Student: The target is the ferredoxin subunit of a Bradyrhizobium naphthalene 1,2-dioxygenase system: MTDQGTWHDAAALSALSEGEPYGIEIGHHHIALYRVGNEYYATSNICTHAEALLSDGMLDGCEIECPLHMGRFDIRTGEALSSPVEIDIQTYPVRAAGDRLEVCLPA

The starting binder is an antibody Fv, numbered sequentially along each chain: VH: QVQLVESGGGVVQPGRSLRLSCAASGFTFKYYSLHWVRQTTGKGLEWVAIIRPDENQKYYADSVKGRLTISRDNSKNTLYLQMNSLRVEDTALYYCARRYYGRSPTEYFSWIWGQGTMVTVSS VL: DIQMTQSPSTLSASVGDRVTITCRASQSISKFLAWYQQKPGKAPNLLIYKASKLQSGVPSRFSGSGSGTEFTLTISSLQPDDFATYYCQQQYELYTFGQGTRVEIK

Backbone model:
């Protein structure tokens, strides 16, 4: 079964700074983009514990910390890593297409 | 490759001070939290302190609050532990540590450790 | 700080034995508990994370269970490579290790 999502243009690769989360909106989706070294990742931008944007949080390696209550998620898998977050966050596949990052979102 | 190299350990009397250093290489130091962890045969592993990337957010284990101070110099890629009012129970091998993500997204976070520097507090 | 208490402190076992190590937290830590294996002179290696999930590359004879305050690491059939010291670590709020369990050859 292939992924049921479609690929969307997300950002210029040059707009993504190492260690600095970057928030975007595509349709109704709120997406946080991340760069760690030469790797890119995407998650939902909405913290599962409280209404806060992960793009306003602190990226610590591959751990994104929610700015409101400092719960942490693994940006690679979406797994909740610490209190107070207990519900995993949605992740999305990404790919480089030329000088752009694309993200795969559900239909 | 990621490397963490501790130094500054030694033998000291109770009540004295030491400063430990950890030289880091192989990663962009300023984007990672750094930790001190210590180990003894009696207590095993004990997490000691964390300093976050922004240099100002520091947290300590209860056993060391007020006596040990973590700091970092992002321009020198160096982590420090200032150890004051040392007690016999502070005797341990002190490790500098960073969270480790593995090469695959299916690997959960673990730790990268240095080789440790020994601190012995005895009269 | 959250206290983590392991039992037993030392365990003697033979190859092929089923080994069980327990870890108790002083307050609920949900499922944010990891298990590590450490051999002398080596760094600890992650075995189990989030109480029951097996780290990549770890043999399936290792398993973990529990949530809240009580957790168990099980080795279903002890192998020669498994004689080591095992630590639990809560990751719920900062970090706290248990004091360790040394598994020795009988």
């Amino acid at each position: 079964m292939t992924d049921q999502g479609t690929w969307h243009d997300a950002a210029a690769l040059s707009a993504l700074s190492e260690g600095e989360p970057y928030g975007i909106e595509i349709g109704h989706h709120h997406i946080a983009l991340y760069r760690v070294g030469n790797e890119y990742y995407a998650t939902s931008n909405i913290c599962t514990h409280a209404e806060a944007l992960l793009s306003d949080g602190m990226l610590d390696g591959c751990e994104i910390e929610c700015p409101l209550h400092m719960g942490r998620f693994d940006i690679r898998t979406g797994e909740a890593l610490s209190s107070p977050v207990e519900i995993d966050i949605q992740t999305y596949p990404v790919r480089a297409a030329g000088d752009r990052l694309e993200v795969c979102l559900p239909a | 490759q990621v490397q963490l190299v501790e130094s500054g350990g030694g033998v000291v009397q109770p009540g004295r001070s030491l400063r430990l250093s950890c030289a880091a290489s192989g990663f962009t130091f300023k984007y990672y939290s750094l930790h001190w962890v210590r180990q003894t045969t009696g207590k095993g592993l004990e997490w000691v302190a964390i300093i976050r990337p922004d240099e100002n957010q520091k947290y300590y284990a209860d056993s060391v609050k007020g006596r040990l101070t973590i700091s970092r110099d992002n321009s020198k890629n160096t982590l420090y532990l200032q150890m004051n009012s040392l007690r016999v129970e502070d005797t341990a091998l002190y490790y500098c540590a960073r969270r480790y993500y593995g090469r695959s997204p299916t690997e959960y976070f673990s730790w990268i450790w240095g080789q440790g520097t020994m601190v012995t507090v005895s009269s | 700080d959250i206290q983590m208490t392991q039992s037993p402190s030392t365990l003697s076992a033979s190859v092929g034995d089923r080994v069980t190590i327990t870890c108790r937290a002083s307050q609920s830590i949900s499922k944010f508990l990891a298990w590590y294996q450490q051999k002398p002179g080596k760094a600890p290696n992650l075995l189990i994370y989030k109480a029951s999930k097996l780290q990549s590359g770890v043999p399936s004879r290792f398993s973990g269970s529990g949530s809240g305050t009580e957790f168990t690491l099980t080795i279903s059939s002890l192998q020669p490579d498994d004689f080591a010291t095992y630590y639990c670590q809560q990751q719920y709020e900062l970090y706290t290790f248990g004091q360790g369990t040394r598994v020795e050859i009988k």

What is the site like?

Tutor: It spans strands and loops rich in acidic residues, including the target's Asp60, Glu63, Glu79, Glu86 and Asp88, alongside Arg76 and Leu81. All structures and outcomes here are predictions, so experiments might disagree.

Student: Taking the starting design as the baseline, is heavy-chain Arg99Thr/light-chain Gln91His good or bad for binding?

Tutor: Very bad, by prediction. Heavy-chain Arg99, in CDR-H3, forms a salt bridge with target Glu63, while light-chain Gln91 only grazes the target. Losing that charge pair may hurt, but the candidate cannot be placed reliably, and the two mutations are not separated.

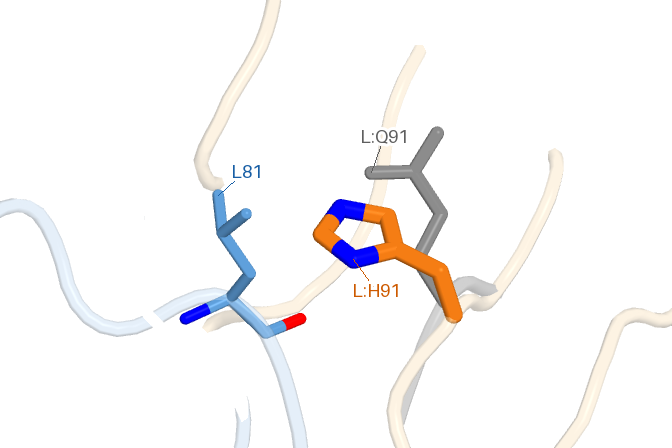
Light-chain Gln91His near target Leu81, with the old side chain gray, the new one orange and the target blue. Dashes in these pictures mark polar contacts in a single prediction; the text goes by what most predictions agree on, which may be fewer bonds.

Student: How does heavy-chain Pro105Ile affect affinity?

Tutor: It has no discernible predicted effect. Proline in CDR-H3 skims target Arg76 and Thr77; isoleucine rests against both, apparently without benefit.

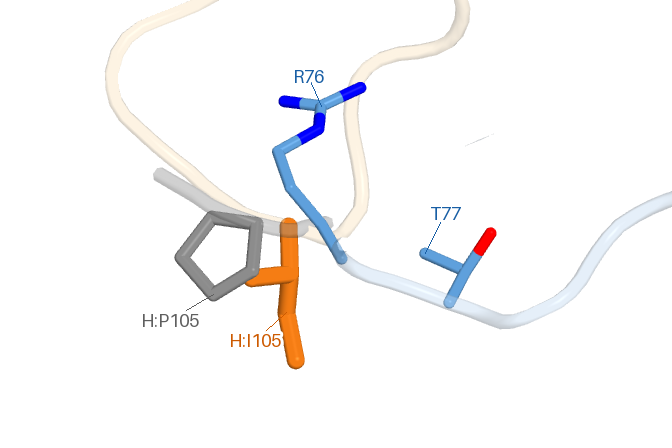
Heavy-chain Pro105Ile beside target Arg76 and Thr77.

Student: Does light-chain Tyr92Trp favour or disfavour binding?

Tutor: It favours predicted binding and becomes the baseline. This CDR-L3 position keeps its backbone hydrogen bonds to target Ser83, while its packing spreads from Ser83 to Ser82, Pro84 and Glu86. The larger ring's coverage probably outweighs a hydrogen bond lost between heavy-chain Tyr101 and target Arg76.

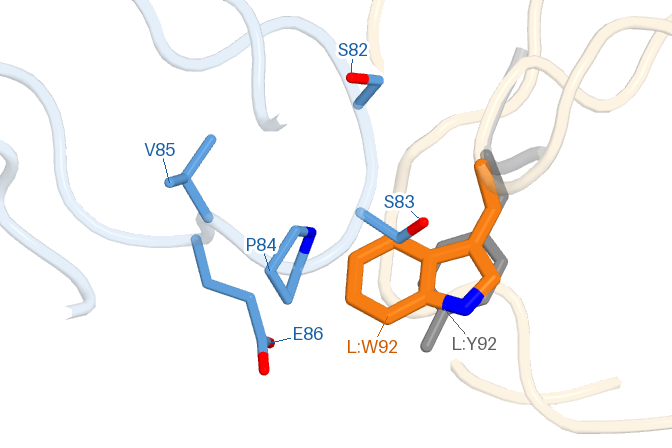
Light-chain Tyr92Trp along target Ser82 to Glu86.

Student: Would heavy-chain Glu107Val/light-chain Lys53His lose grip?

Tutor: No, its modelled grip stays about the same. Heavy-chain 107 bonds to target Arg76 through its backbone, which valine also supplies. Light-chain 53 loses its salt bridge to target Glu79, suggesting that pair is dispensable here.

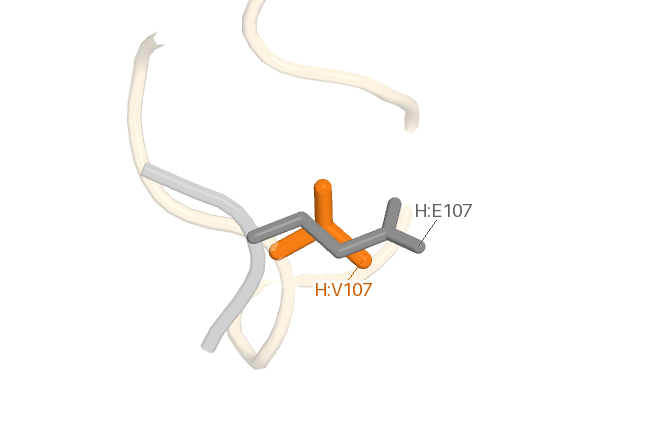
Heavy-chain Glu107Val, with no target residue close enough to draw.

Student: Is heavy-chain Tyr59Phe/Pro105Phe good or bad for binding?

Tutor: Neither, as computed. Heavy-chain 59 gives up a faint contact with target Met70, and Phe105 settles against target Tyr41 and Arg76. Heavy-chain Arg52 also loses a salt bridge to target Asp60, so gains and losses may cancel.

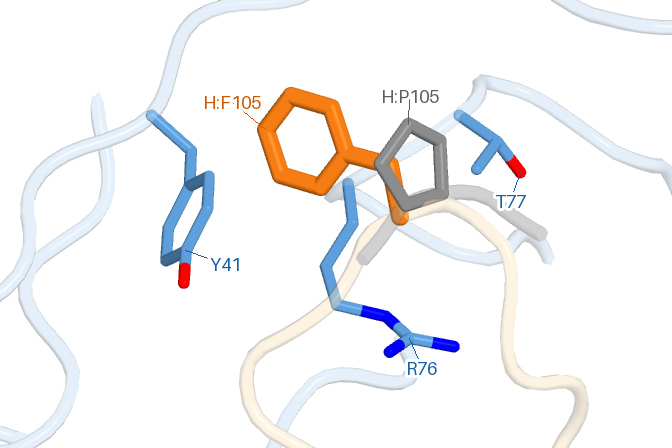
Heavy-chain Pro105Phe near target Tyr41, Arg76 and Thr77.

Student: What does heavy-chain Tyr31Phe/light-chain Tyr49Gln do to affinity?

Tutor: Predicted affinity increases, and both mutations enter the baseline. In CDR-H1, Phe31 loses the hydroxyl's bond to the backbone of target Glu18 but still lies against Glu18 and Gly19. Light-chain 49, in the framework, stops brushing target Glu79, and neighbouring light-chain Lys50 now packs there. Heavy-chain Phe109 loses its packing on target Arg76. These shifts don't clearly explain the gain, and neither mutation can take sole credit.

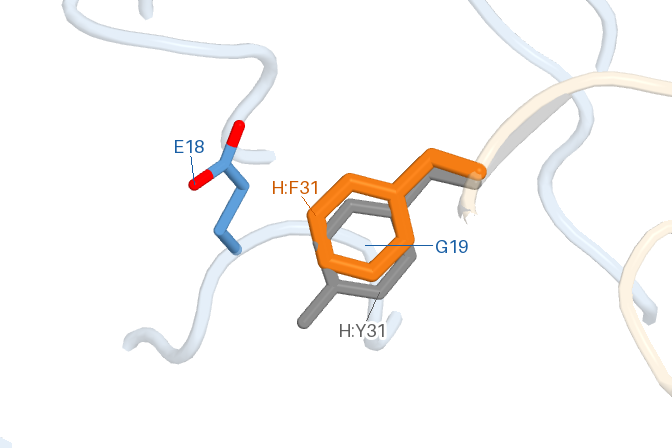
Heavy-chain Tyr31Phe beside target Glu18 and Gly19.

Student: Does heavy-chain Phe31His/Ser104Gln favour or disfavour binding?

Tutor: It is predicted to do neither. Histidine restores the hydrogen bond to target Glu18, and glutamine keeps the backbone bond to target Arg76. The restored bond seems to count for little.

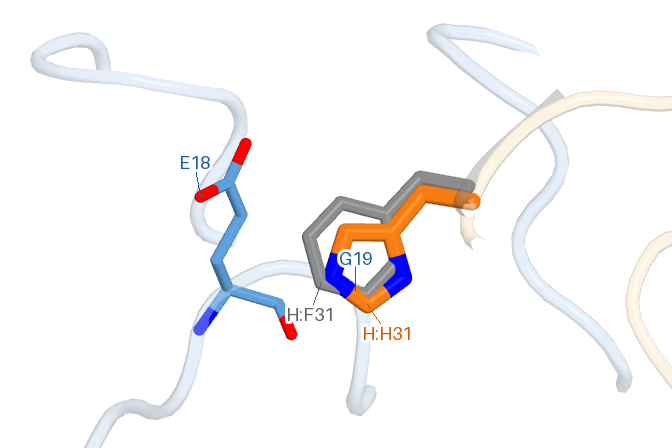
Heavy-chain Phe31His beside target Glu18 and Gly19.

Student: Would light-chain Gln91His alone loosen the grip?

Tutor: No, the expected grip holds steady. Glutamine grazes target Leu81 and Ser82; histidine bonds to the Leu81 backbone, while light-chain Lys50 loses its packing on target Glu79. This points to heavy-chain Arg99Thr as the first candidate's problem, though the baseline has since changed.

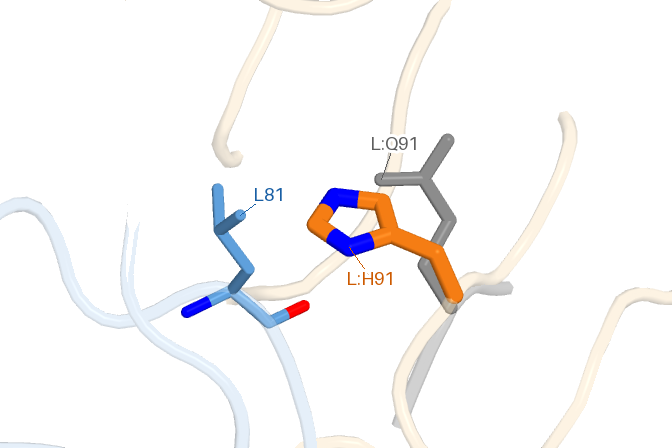
Light-chain Gln91His near target Leu81.

Student: Good or bad for binding: heavy-chain Arg99Leu/Phe109Tyr?

Tutor: Very bad, in the model. Phe109 sits against target Cys62, Glu63 and Asp74, whereas tyrosine makes only glancing contacts, perhaps because its hydroxyl fits poorly. Arg99 merely brushes target Glu63 in this baseline, as does leucine, but a positive charge disappears beside an acid. Either mutation could be responsible.

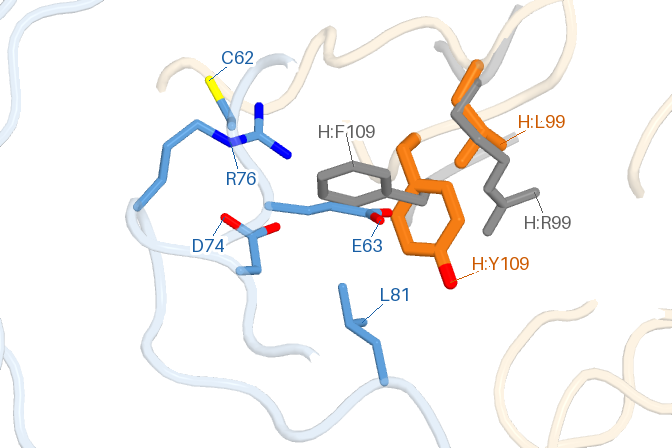
Heavy-chain Arg99Leu/Phe109Tyr near target Cys62, Glu63, Asp74, Arg76 and Leu81.

Student: How does heavy-chain Phe109Pro affect affinity?

Tutor: Computed affinity increases, making this the baseline. Proline trades the aromatic packing for light contact with target Glu63, Asp74, Arg76 and Leu81. However, heavy-chain Arg99 regains its salt bridge to target Glu63, and heavy-chain Tyr101 gains a backbone bond to target Arg76 as heavy-chain Gly102 loses one. Proline restricts the backbone, so it may hold CDR-H3 in a shape that suits its neighbours.

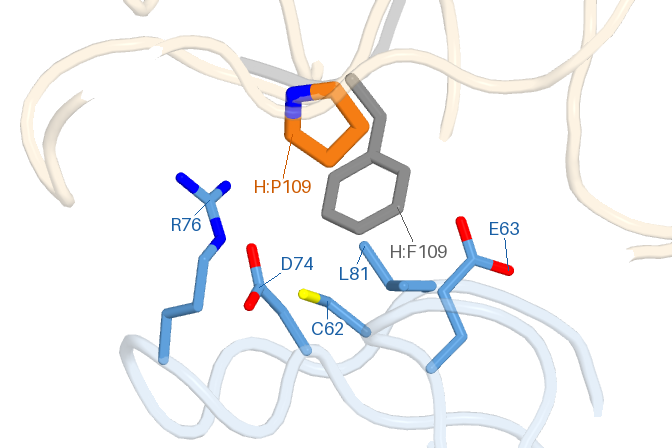
Heavy-chain Phe109Pro near target Cys62, Glu63, Asp74, Arg76 and Leu81.

Student: Does heavy-chain Pro109Gly favour or disfavour binding?

Tutor: It strongly disfavours predicted binding. Glycine makes no lasting contact. Heavy-chain Arg99 loses its bridge to target Glu63, heavy-chain Glu107 its bond to target Arg76, and light-chain Phe32 its packing on target Ser82. New packing between heavy-chain Asp54 and target Met58 doesn't compensate. Proline's advantage therefore probably involves shape and stiffness as well as any space it frees.

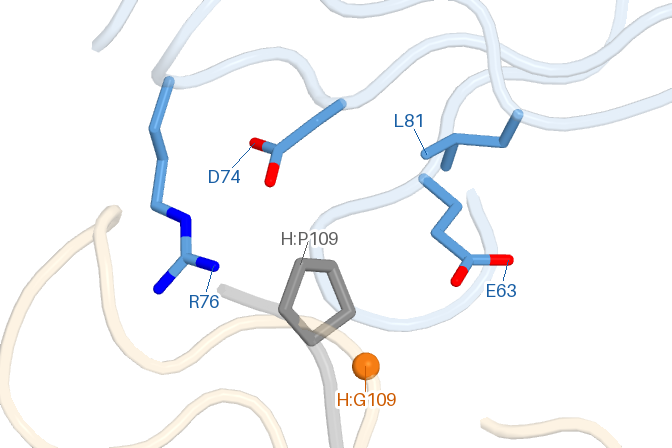
Heavy-chain Pro109Gly near target Glu63, Asp74, Arg76 and Leu81.

Student: Would light-chain Lys50Leu/Trp92Gln lose grip?

Tutor: Yes, its modelled grip loosens greatly. In CDR-L2, lysine pairs with target Asp88 and bonds to the Ala80 backbone; leucine does neither and leans on target Glu79. Glutamine shrinks tryptophan's broad footprint to target Ser83 alone, and light-chain Tyr95 loses a bond to target Arg72. Both mutations plausibly contribute.

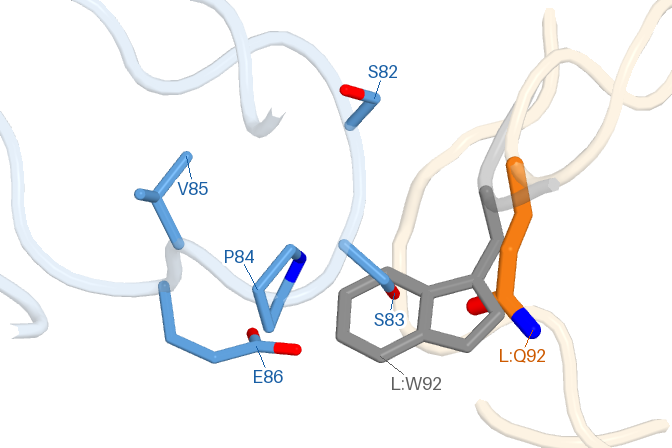
Light-chain Trp92Gln along target Ser82 to Glu86.

Student: Is light-chain Phe32Met good or bad for binding?

Tutor: Neither, by prediction. Methionine in CDR-L1 keeps the packing on target Ala80 and Leu81 but gives up Ser82 and Glu86. Light-chain Ser30 picks up packing on target Glu86, while light-chain Trp92 loses one bond to target Ser83. A flexible hydrophobic side chain seems adequate here.

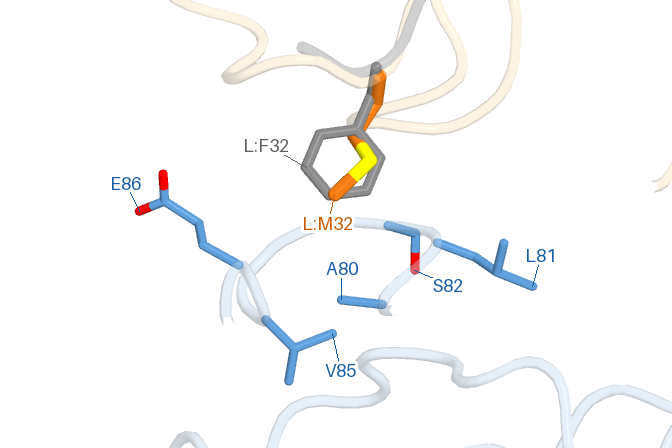
Light-chain Phe32Met near target Ala80, Leu81, Ser82 and Glu86.

Student: What is the effect of heavy-chain Phe31Trp on affinity?

Tutor: None is discernible in the model. Tryptophan keeps the packing on target Glu18 and Gly19 and the backbone bond to Gly61, so the bigger ring finds nothing new.

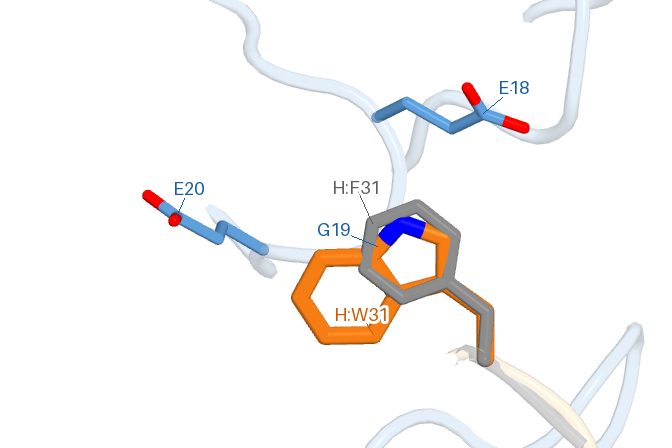
Heavy-chain Phe31Trp beside target Glu18, Gly19 and Glu20.

Student: Does light-chain Ser30Thr/Lys50Tyr favour or disfavour binding?

Tutor: It disfavours computed binding. Threonine replaces a hydrogen bond to target Glu86 with packing. Tyrosine bonds to target Glu79 and lies against it and Leu81, but forfeits lysine's links to Ala80 and Asp88. Light-chain Lys53 also loses its salt bridge, and light-chain Phe32 its packing on target Glu86. Both candidates lacking Lys50 fall behind, hinting that its charge matters, though neither isolates it.

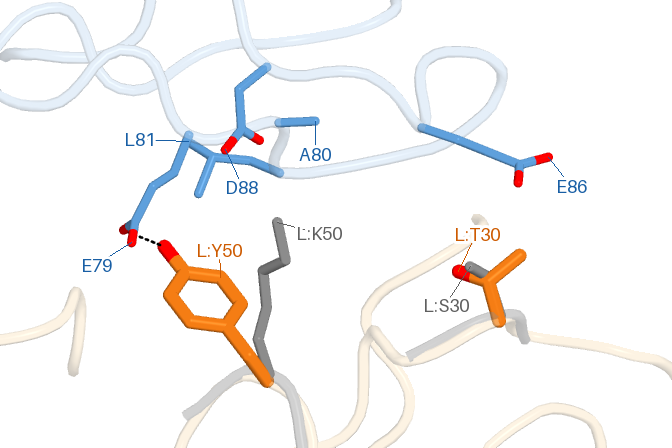
Light-chain Ser30Thr/Lys50Tyr near target Glu79, Ala80, Leu81, Glu86 and Asp88.

Student: Would heavy-chain Pro109Phe/light-chain Ser30Thr lose grip?

Tutor: Yes, the predicted grip loosens sharply. Phenylalanine again meets target Cys62, Glu63 and Asp74, but heavy-chain Arg99 loses its salt bridge and heavy-chain Tyr101 its bond to target Arg76. That fits proline's proposed role, although threonine again drops the hydrogen bond to target Glu86 and may share the blame.

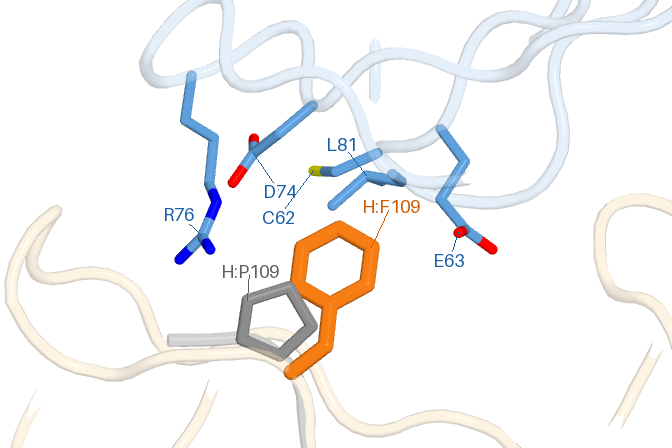
Heavy-chain Pro109Phe near target Cys62, Glu63, Asp74, Arg76 and Leu81.

Student: Is light-chain Gln91Leu good or bad for binding?

Tutor: Neither, as modelled. Both side chains skim target Leu81 and Ser82, and leucine also grazes Arg72. This position seems too loosely engaged for its polarity to matter much.

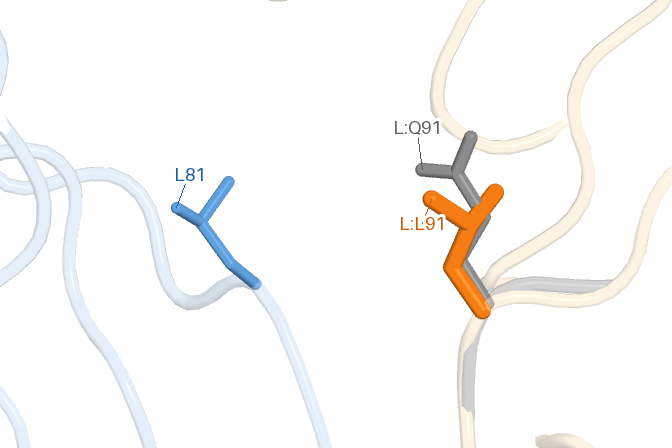
Light-chain Gln91Leu near target Leu81.

Student: Which design comes out best overall?

Tutor: The one carrying heavy-chain Tyr31Phe/Phe109Pro and light-chain Tyr49Gln/Tyr92Trp. It is predicted to bind far better than the start, with a confidently modelled interface: VH: QVQLVESGGGVVQPGRSLRLSCAASGFTFKFYSLHWVRQTTGKGLEWVAIIRPDENQKYYADSVKGRLTISRDNSKNTLYLQMNSLRVEDTALYYCARRYYGRSPTEYPSWIWGQGTMVTVSS VL: DIQMTQSPSTLSASVGDRVTITCRASQSISKFLAWYQQKPGKAPNLLIQKASKLQSGVPSRFSGSGSGTEFTLTISSLQPDDFATYYCQQQWELYTFGQGTRVEIK

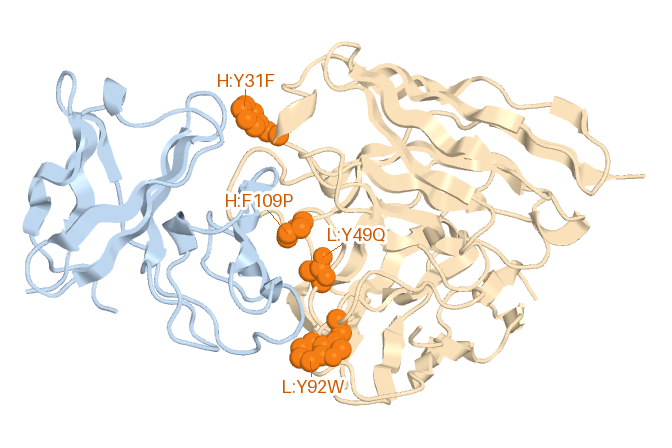
The final complex, with the target pale blue, the binder pale orange and side chains that differ from the start as orange spheres.

Student: So what does this target want from a binder?

Tutor: The predictions favour positive side chains facing its acids, particularly heavy-chain Arg99 at target Glu63 and light-chain Lys50 at target Asp88, although that evidence comes from paired mutations. They also favour a broad aromatic at light-chain 92, over target Ser82 to Glu86, and proline at heavy-chain 109, apparently to shape CDR-H3 around target Glu63 and Arg76. Heavy-chain Ser33, Arg52 and Pro53 hold the target's Met58, Asp60 and Glu65 patch, but no candidate varies them.

Heavy-chain 31 accepts several rings, light-chain 32 accepts methionine, and extra contact at heavy-chain 105 or light-chain 91 brings no predicted gain. The predictions argue against removing those two positive charges or putting glycine or an aromatic at heavy-chain 109, and, more tentatively, against replacing light-chain Ser30, which bonds to target Glu86.